# Side-chain replacements in a minibinder for uroporphyrinogen III methyltransferase / synthase

## The starting design

The starting design was a 63-residue minibinder directed at an archaeal uroporphyrinogen III methyltransferase / synthase, possibly a single domain of the enzyme.

Target sequence: MQNRKKIAVFRPENVLKKTKEIADRYGFDFFGFPLFELVEREGALAEIESVFVEGVDIAVFTSINGVKKTFGICNGKFNLKKKFQDDNVAVCAIGPATKAELANNGLHVHIMPVEYSSDGLKKVFGAIEVKDTRIVFLRSSEGGKDIITFLDGNGAFVTDIAIYNVNEIALAECEELFNELVWYGPDYVIFTSSMTFRIFLKHTKKLNIIEKVFENAKIVAIGDLTAETITEEGLNVDLIAQKSTISDLLKEIREDL

Starting binder sequence: MFEEILDELEMEFYAIMARFFLREKKENGGKISYEEIDKLWEIAEERFEKLKEYLREKFEEEE

The predicted pose of the binder on its target:
Amino acid sequence: MQNRKKIAVFRPENVLKKTKEIADRYGFDFFGFPLFELVEREGALAEIESVFVEGVDIAVFTSINGVKKTFGICNGKFNLKKKFQDDNVAVCAIGPATKAELANNGLHVHIMPVEYSSDGLKKVFGAIEVKDTRIVFLRSSEGGKDIITFLDGNGAFVTDIAIYNVNEIALAECEELFNELVWYGPDYVIFTSSMTFRIFLKHTKKLNIIEKVFENAKIVAIGDLTAETITEEGLNVDLIAQKSTISDLLKEIREDL
Amino acid sequence: MFEEILDELEMEFYAIMARFFLREKKENGGKISYEEIDKLWEIAEERFEKLKEYLREKFEEEE
């Protein structure tokens, strides 16, 4: 009998098919389901249209999902790229991954911080004279307000548009999948974010299945922050990805076999 | 210490480029096209990355 190692992964629905394909390429058996959804916010398109009536000098994107969701809700309804070009809108990306996603949508990035964080944004905007500048943020509803307060305090006109919400999938909607996970009996349980782990822990505690899920499994984290979150909850992390991609992580696991 | 100087230089580079962009919009209303501004950015960023590499290499030699 072929002895394929079993992995369990909890990723958003839109990336699970690709994750399964990568797992198959490395010779893993795969079980995966989402623990949250990225849901486009009703009214976001109208707010985008409205802010461009008043004028925009700088548009700020703080994540890949912010870019994808913004262009997605505008697709076929509002030509965002043309509007940026017609109005000479400077584009700010928080970091290289967001910059790359903007380039996929035909936008060059004009502003990027050295540190890929809210503090880095404060530093680069602090060096720019932002007084009377009209700045729009196009991001999740969960974005921290510290940068907004900073820019307001420096005299900018800031509009913070929530493009999408991060919606936890309720236990009632995924309980059967957790029962299947126990039956599946993974060799590796992979967590790609702190949020994913927190939802997992909340649901498995309610079902009282934590020991059953990890009975013969190694706990794997992508990134130090996720690993810290897991450790803070009293669990031992067996592997932390050296590079923060699922593909590199699965390759690393395969080589350890 | 040198890495802090490079970080400050890079931050100032983006700040200067951004101020140019905003001034061009305010004063000229598109005399320089968006595509020309994007090309300017590409050239400037490429040159700046080479400068950073050169400076980093020189400081490693002196240590």

All structures and outcomes described here came from prediction, and none from measurement in a laboratory.

The binder met the target with two helices. Along the first, binder Asp7 and Glu10 lay against target Val114, while Ala18, Phe21 and Leu22 covered a largely nonpolar surface including target Ile58, Ala90, Ile111 and Ile128. Binder Arg19 and Lys25 added polar contacts. From the second helix, binder Tyr34, Asp38 and Trp41 gathered around target His110. Each candidate was compared with its parent sequence, the best design available at that point.

## Isoleucine in place of Tyr14

Binder Tyr14 only grazed target His110, Met112 and Val124. With isoleucine in its place, predicted affinity was raised relative to the parent sequence.

Ile14 rested against target Ile111 and Val124, and binder Ala15 gained contact with target Ile128, although the salt bridge from binder Glu45 to target Lys99 was lost. A compact, branched hydrocarbon probably fitted this nonpolar patch better than a long phenolic side chain. This candidate became the parent sequence.

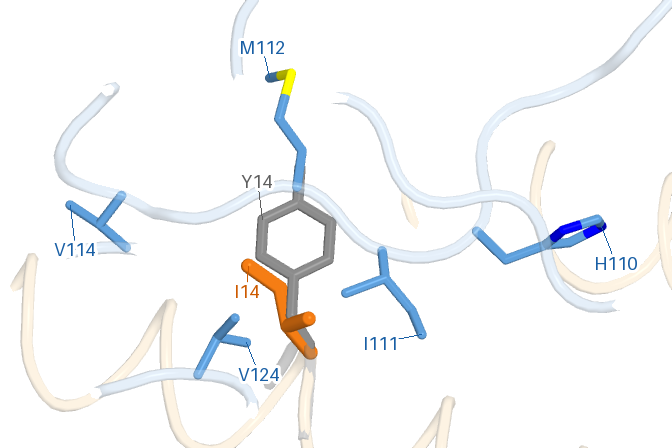
Isoleucine (orange) in place of Tyr14 (gray), with target His110, Ile111, Met112, Val114 and Val124 in blue. Each close-up shows one of several predicted models, with close polar atoms joined by dashes; only those that persist from model to model count as bonds in the text.

## Arginine in place of Lys26

Binder Lys26 had no lasting contact with the target. When arginine was introduced, predicted binding stayed about the same. Arg26 merely brushed target Thr133, so exchanging one positive side chain for another apparently offered little at this edge. Lysine was retained.

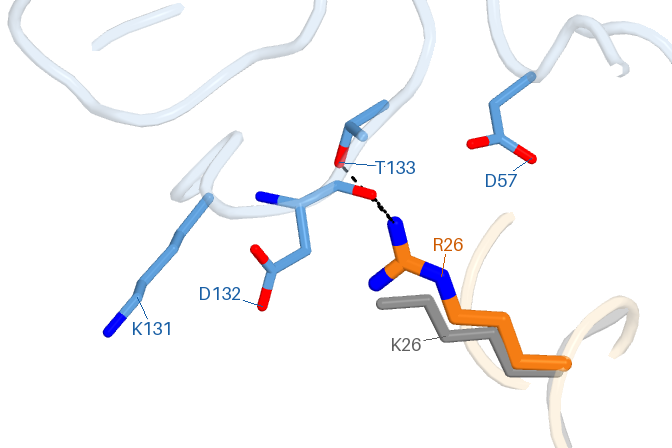
Arginine in place of Lys26, with target Asp57, Lys131, Asp132 and Thr133.

## Leucine in place of Met17

The next candidate carried leucine in place of binder Met17, which made no consistent target contact. Modelled binding was essentially unaffected. Leucine did not engage the target either, which probably explained the indifference, and methionine stayed.

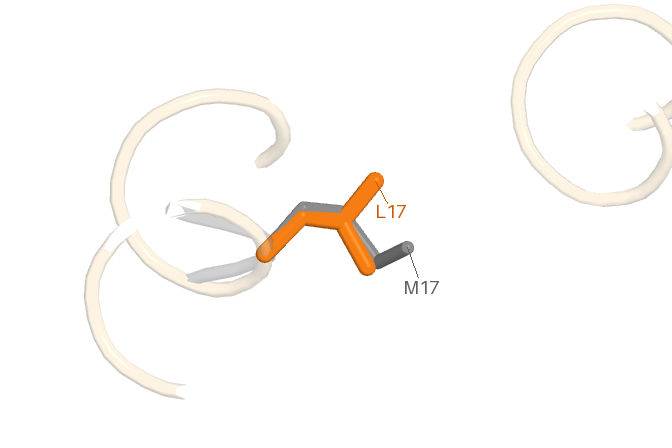
Leucine in place of Met17, with no target residue near enough to be drawn.

## Leucine in place of Glu45

In the parent sequence, binder Glu45 only skimmed target Lys99, His108 and Val109. The outcome of putting leucine there was no real change in predicted binding. Leu45 found no steady partner, and binder Trp41 lost contact with target His108. The glutamate seemed to contribute little, but the replacement offered no advantage and was set aside.

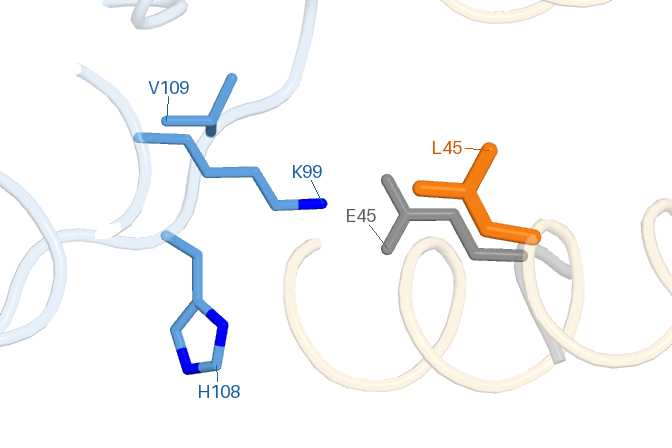
Leucine in place of Glu45, with target Lys99, His108 and Val109.

## Leucine in place of Arg19

Binder Arg19 hydrogen-bonded to the backbone of target Ala127 and leaned against Ile128. With leucine in its place, predicted affinity was greatly lowered.

Leu19 kept neither interaction and only grazed target Glu129. New contacts from binder Leu22 to target Asp57 and from binder Glu42 to target His108 did not compensate. Arginine combines a long aliphatic stem with a hydrogen-bond-donating tip, and the site probably used both. Arg19 was kept.

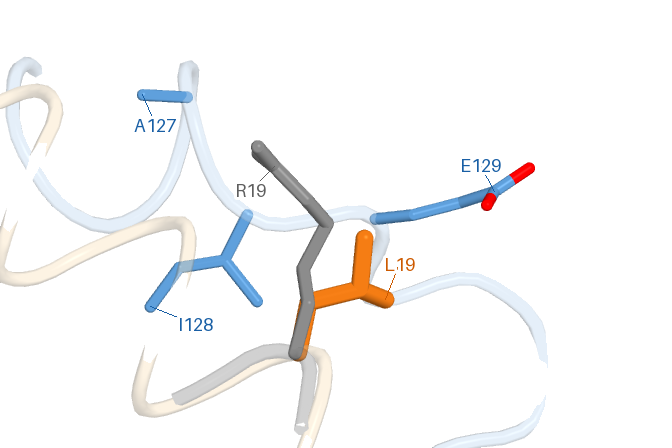
Leucine in place of Arg19, with target Ala127, Ile128 and Glu129.

## Asparagine in place of Asp38

Binder Asp38 lay against target His108 and hydrogen-bonded to His110. When asparagine was introduced, predicted binding improved.

Asn38 made the same contacts, so these alone did not explain the gain. Asparagine preserves the shape of aspartate while removing its charge, and a neutral amide may have been less costly to withdraw from water. This candidate, carrying Ile14 and Asn38, became the parent sequence.

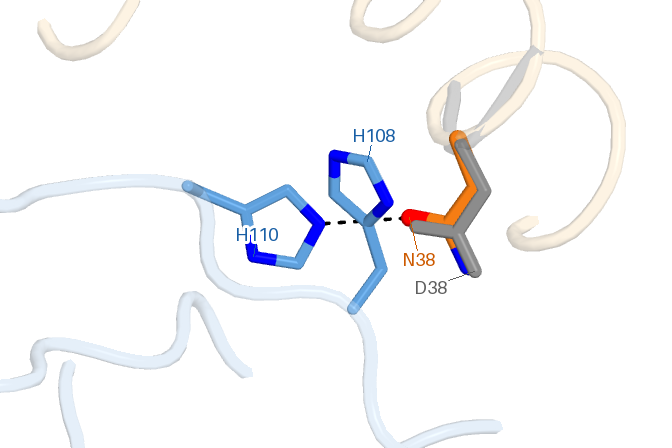
Asparagine in place of Asp38, with target His108 and His110.

## Leucine in place of Asn38

Leucine was then examined in place of binder Asn38, the neighbor of target His108 and hydrogen-bond partner of His110. Modelled binding was sharply diminished.

Leu38 touched target Asn88 and His110 but could form no side-chain hydrogen bond. Binder Ala18 lost target Ile111, and binder Phe21 lost target Val89 and His110, while binder Arg19, Leu22 and Lys25 picked up other contacts. A nonpolar group of similar size thus appeared to unsettle the wider interface. Asparagine was retained.

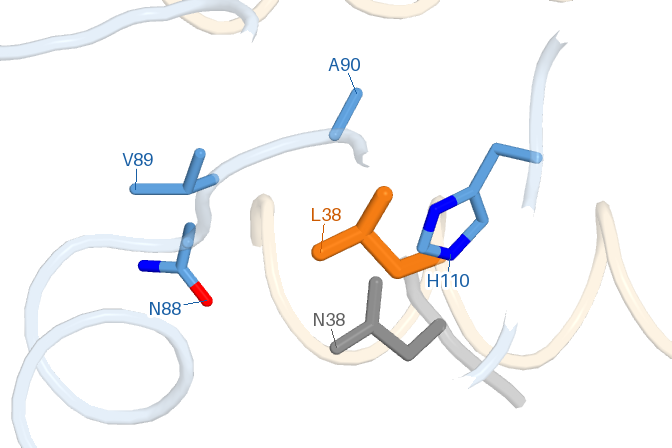
Leucine in place of Asn38, with the old binder overlaid on the new pose and target Asn88, Val89, Ala90 and His110 drawn.

## Methionine in place of Glu45

Binder Glu45 still made only glancing contact with target Lys99, His108 and Val109. Replacing it with methionine produced no real change in predicted binding. Met45 formed no lasting contact, and binder Ile14 lost its contact with target Val124. Like leucine, methionine apparently found no nonpolar surface to use here, and it was not adopted.

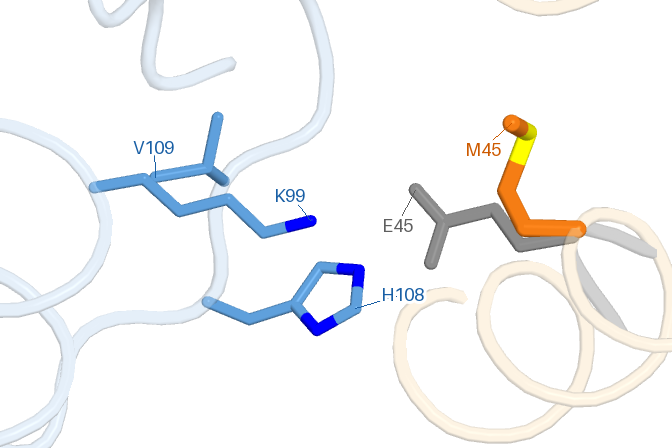
Methionine in place of Glu45, with target Lys99, His108 and Val109.

## Lysine in place of Asn38

Another candidate had lysine in place of binder Asn38, which spanned target His108 and His110. Relative to the parent sequence, predicted affinity fell steeply.

Lys38 still touched His108, but the hydrogen bond to His110 was gone. Binder Tyr34 lost target Phe84 and Asn88, and binder Leu22 lost target Thr133. The long, charged side chain probably could not place its tip where the short amide had sat. The replacement was rejected.

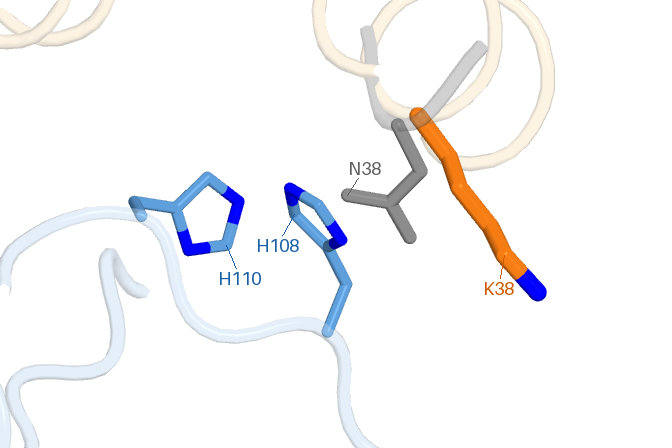
Lysine in place of Asn38, with target His108 and His110.

## Serine in place of Asn38

Serine offered a smaller polar group in place of binder Asn38, at the same contacts with target His108 and His110. When it was introduced, predicted binding weakened greatly.

Ser38 kept both interactions, including the hydrogen bond, and binder Glu42 gained contact with His108. However, binder Tyr34 lost both its packing and its backbone hydrogen bond with target Val89, and binder Leu22 lost target Thr133. A bond to His110 was evidently not enough. The reach of asparagine may also have held the helices at a suitable spacing from the target. Asn38 stayed.

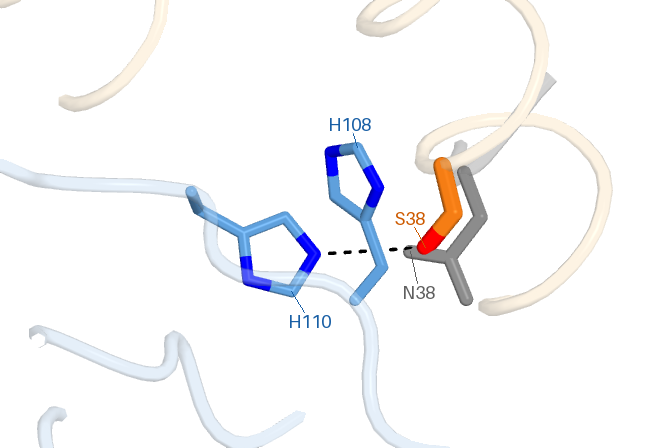
Serine in place of Asn38, with target His108 and His110.

## Isoleucine in place of Leu22

Isoleucine was examined in place of binder Leu22, which rested on target Ile58 and Thr133. Computed binding was essentially unaffected. Ile22 reached the same two residues, suggesting that the patch accepted either branching pattern. Leucine was retained.

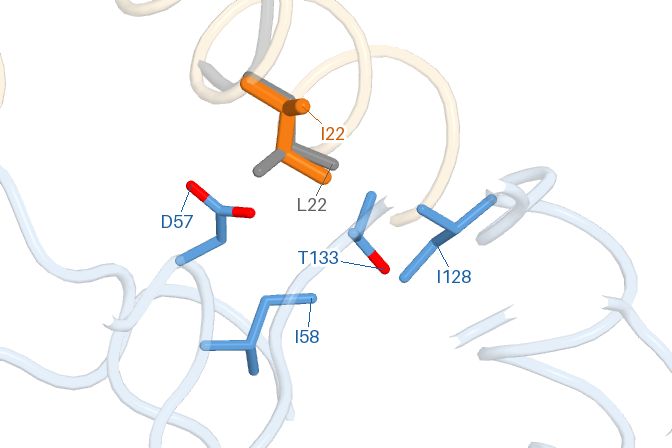
Isoleucine in place of Leu22, with target Asp57, Ile58, Ile128 and Thr133.

## Methionine in place of Glu10

Binder Glu10 lay against target Val114. The outcome of replacing it with methionine was a loss of predicted binding.

Met10 also lay against Val114, and the contacts did not explain the decline. Glutamate may have been better suited to a partly exposed position, where its stem could touch the valine while its charge remained in water. Glu10 was kept.

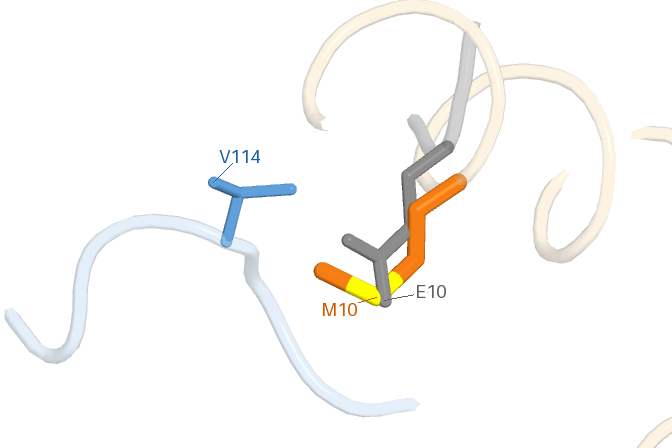
Methionine in place of Glu10, with target Val114.

## Aspartate in place of Glu42

Binder Glu42 just brushed target His108. With aspartate in its place, predicted affinity was neither appreciably raised nor lowered. Asp42 did form a hydrogen bond to His108, but such a bond at the rim of an interface may do little more than replace one to water. The parent sequence stood.

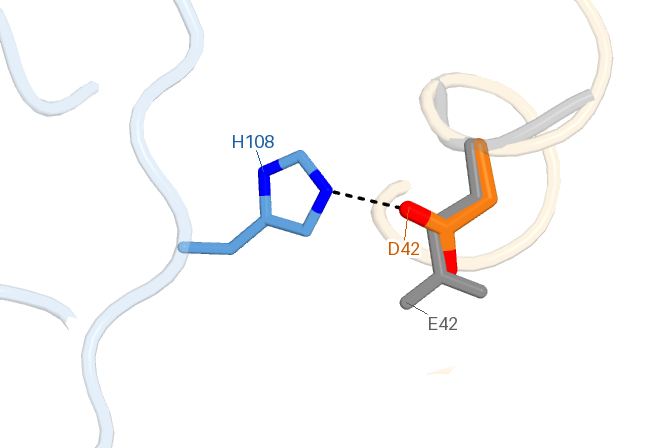
Aspartate in place of Glu42, with target His108.

## Methionine in place of Tyr34

Binder Tyr34 contacted target Phe84, Gln85, Asn88, Val89 and His110, and hydrogen-bonded to the Val89 backbone. When methionine was introduced, predicted binding stayed about the same.

Met34 lost Phe84 and the hydrogen bond but kept the remaining packing, while binder Ile32 gained a backbone hydrogen bond to target Asn88. Filling the space may have mattered more than the aromatic ring, or the new bond may have offset the losses. Tyrosine was retained.

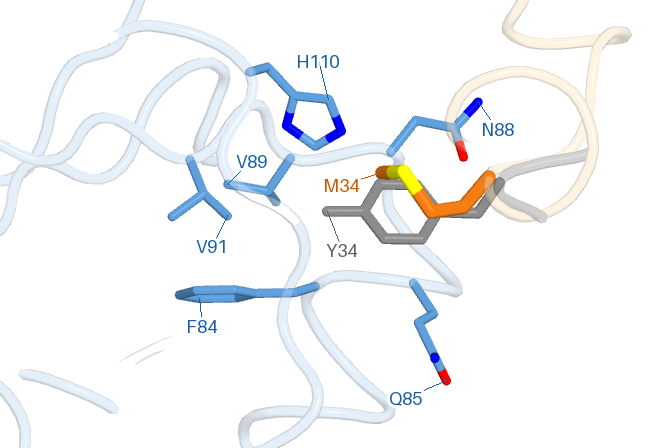
Methionine in place of Tyr34, with target Phe84, Gln85, Asn88, Val89, Val91 and His110.

## Leucine in place of Glu35

Leucine was examined in place of binder Glu35, which only skimmed target Gln85. Modelled binding was largely unaffected. Leu35 made no steady target contact, so its nonpolar surface probably went unused, and it was not carried forward.

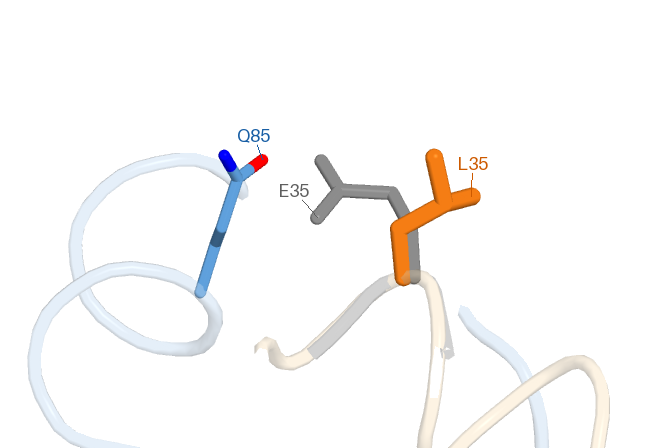
Leucine in place of Glu35, with target Gln85.

## Aspartate in place of Glu35

Aspartate shortened binder Glu35, beside target Gln85, by one methylene group. The outcome was no real change in predicted binding. Asp35 touched Gln85 just as lightly, consistent with a peripheral position that tolerated different chemistries. Glutamate stayed.

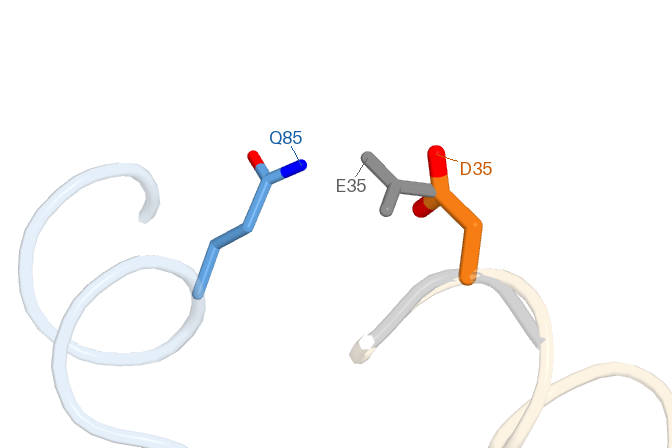
Aspartate in place of Glu35, with target Gln85.

## Phenylalanine in place of Asp7

Binder Asp7 rested against target Val114. With phenylalanine in its place, predicted affinity was about level with that of the parent sequence.

Phe7 contacted target Val114 and Glu115, and binder Met11 regained contact with target Ala127. However, binder Ile14 lost target Ile111, and binder Lys25 came close to the similarly charged target Arg134. These changes may have cancelled out, and the replacement was not adopted.

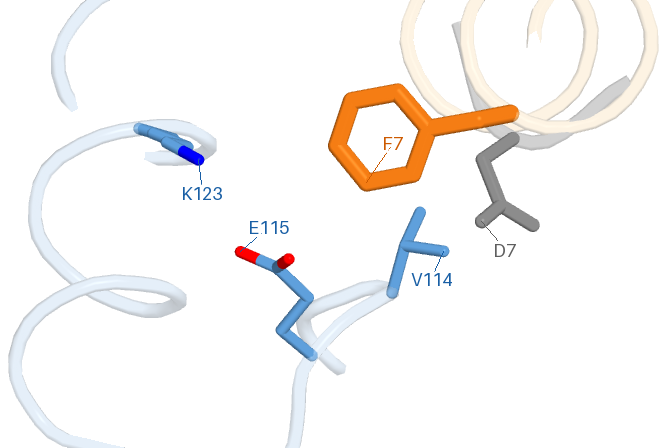
Phenylalanine in place of Asp7, with target Val114, Glu115 and Lys123.

## The overall best design

The best design carried isoleucine in place of Tyr14 and asparagine in place of Asp38. Its interface was modelled with confidence, and its predicted binding was far better than that of the starting design.

Final binder sequence: MFEEILDELEMEFIAIMARFFLREKKENGGKISYEEINKLWEIAEERFEKLKEYLREKFEEEE

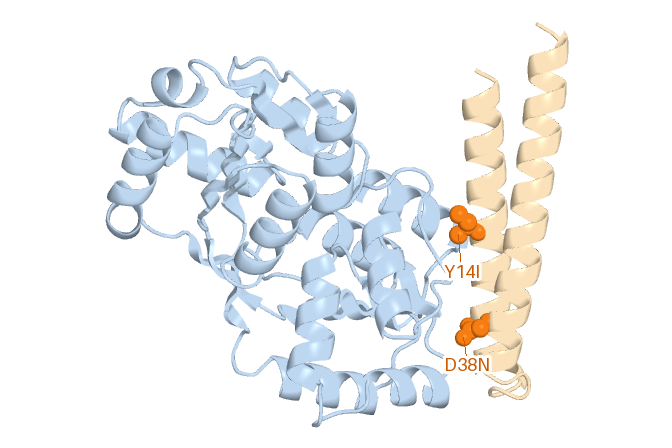
The whole final complex, with the target in pale blue, the binder in pale orange and the side chains that differ from the start as orange spheres.

## What the target wanted from a binder

Along the first helix, the predictions favored nonpolar packing backed by polar anchors. Binder position 14 did better with isoleucine than tyrosine against target Ile111 and Val124, and position 22 accepted leucine or isoleucine against target Ile58 and Thr133. Position 19 favored arginine, able to reach the target Ala127 backbone, and position 10 favored glutamate over methionine. Binder Ala15, Ala18, Phe21 and Lys25 also carried the interface, although no alternatives to them were tested.

On the second helix, the predictions favored a short, neutral amide at binder position 38, beside target His108 and His110. Aspartate did less well, and leucine, lysine and serine did far worse. Position 34 accepted either of two large side chains, tyrosine or methionine, while binder Trp41, never varied, covered both histidines and bonded to the His110 backbone.

Above all, the predictions argued against exchanging the polar groups at binder positions 19 and 38 for hydrocarbon. They also gave no reason to add nonpolar bulk at positions 7, 35 or 45, or to expect much from conservative replacements at 17, 26 or 42.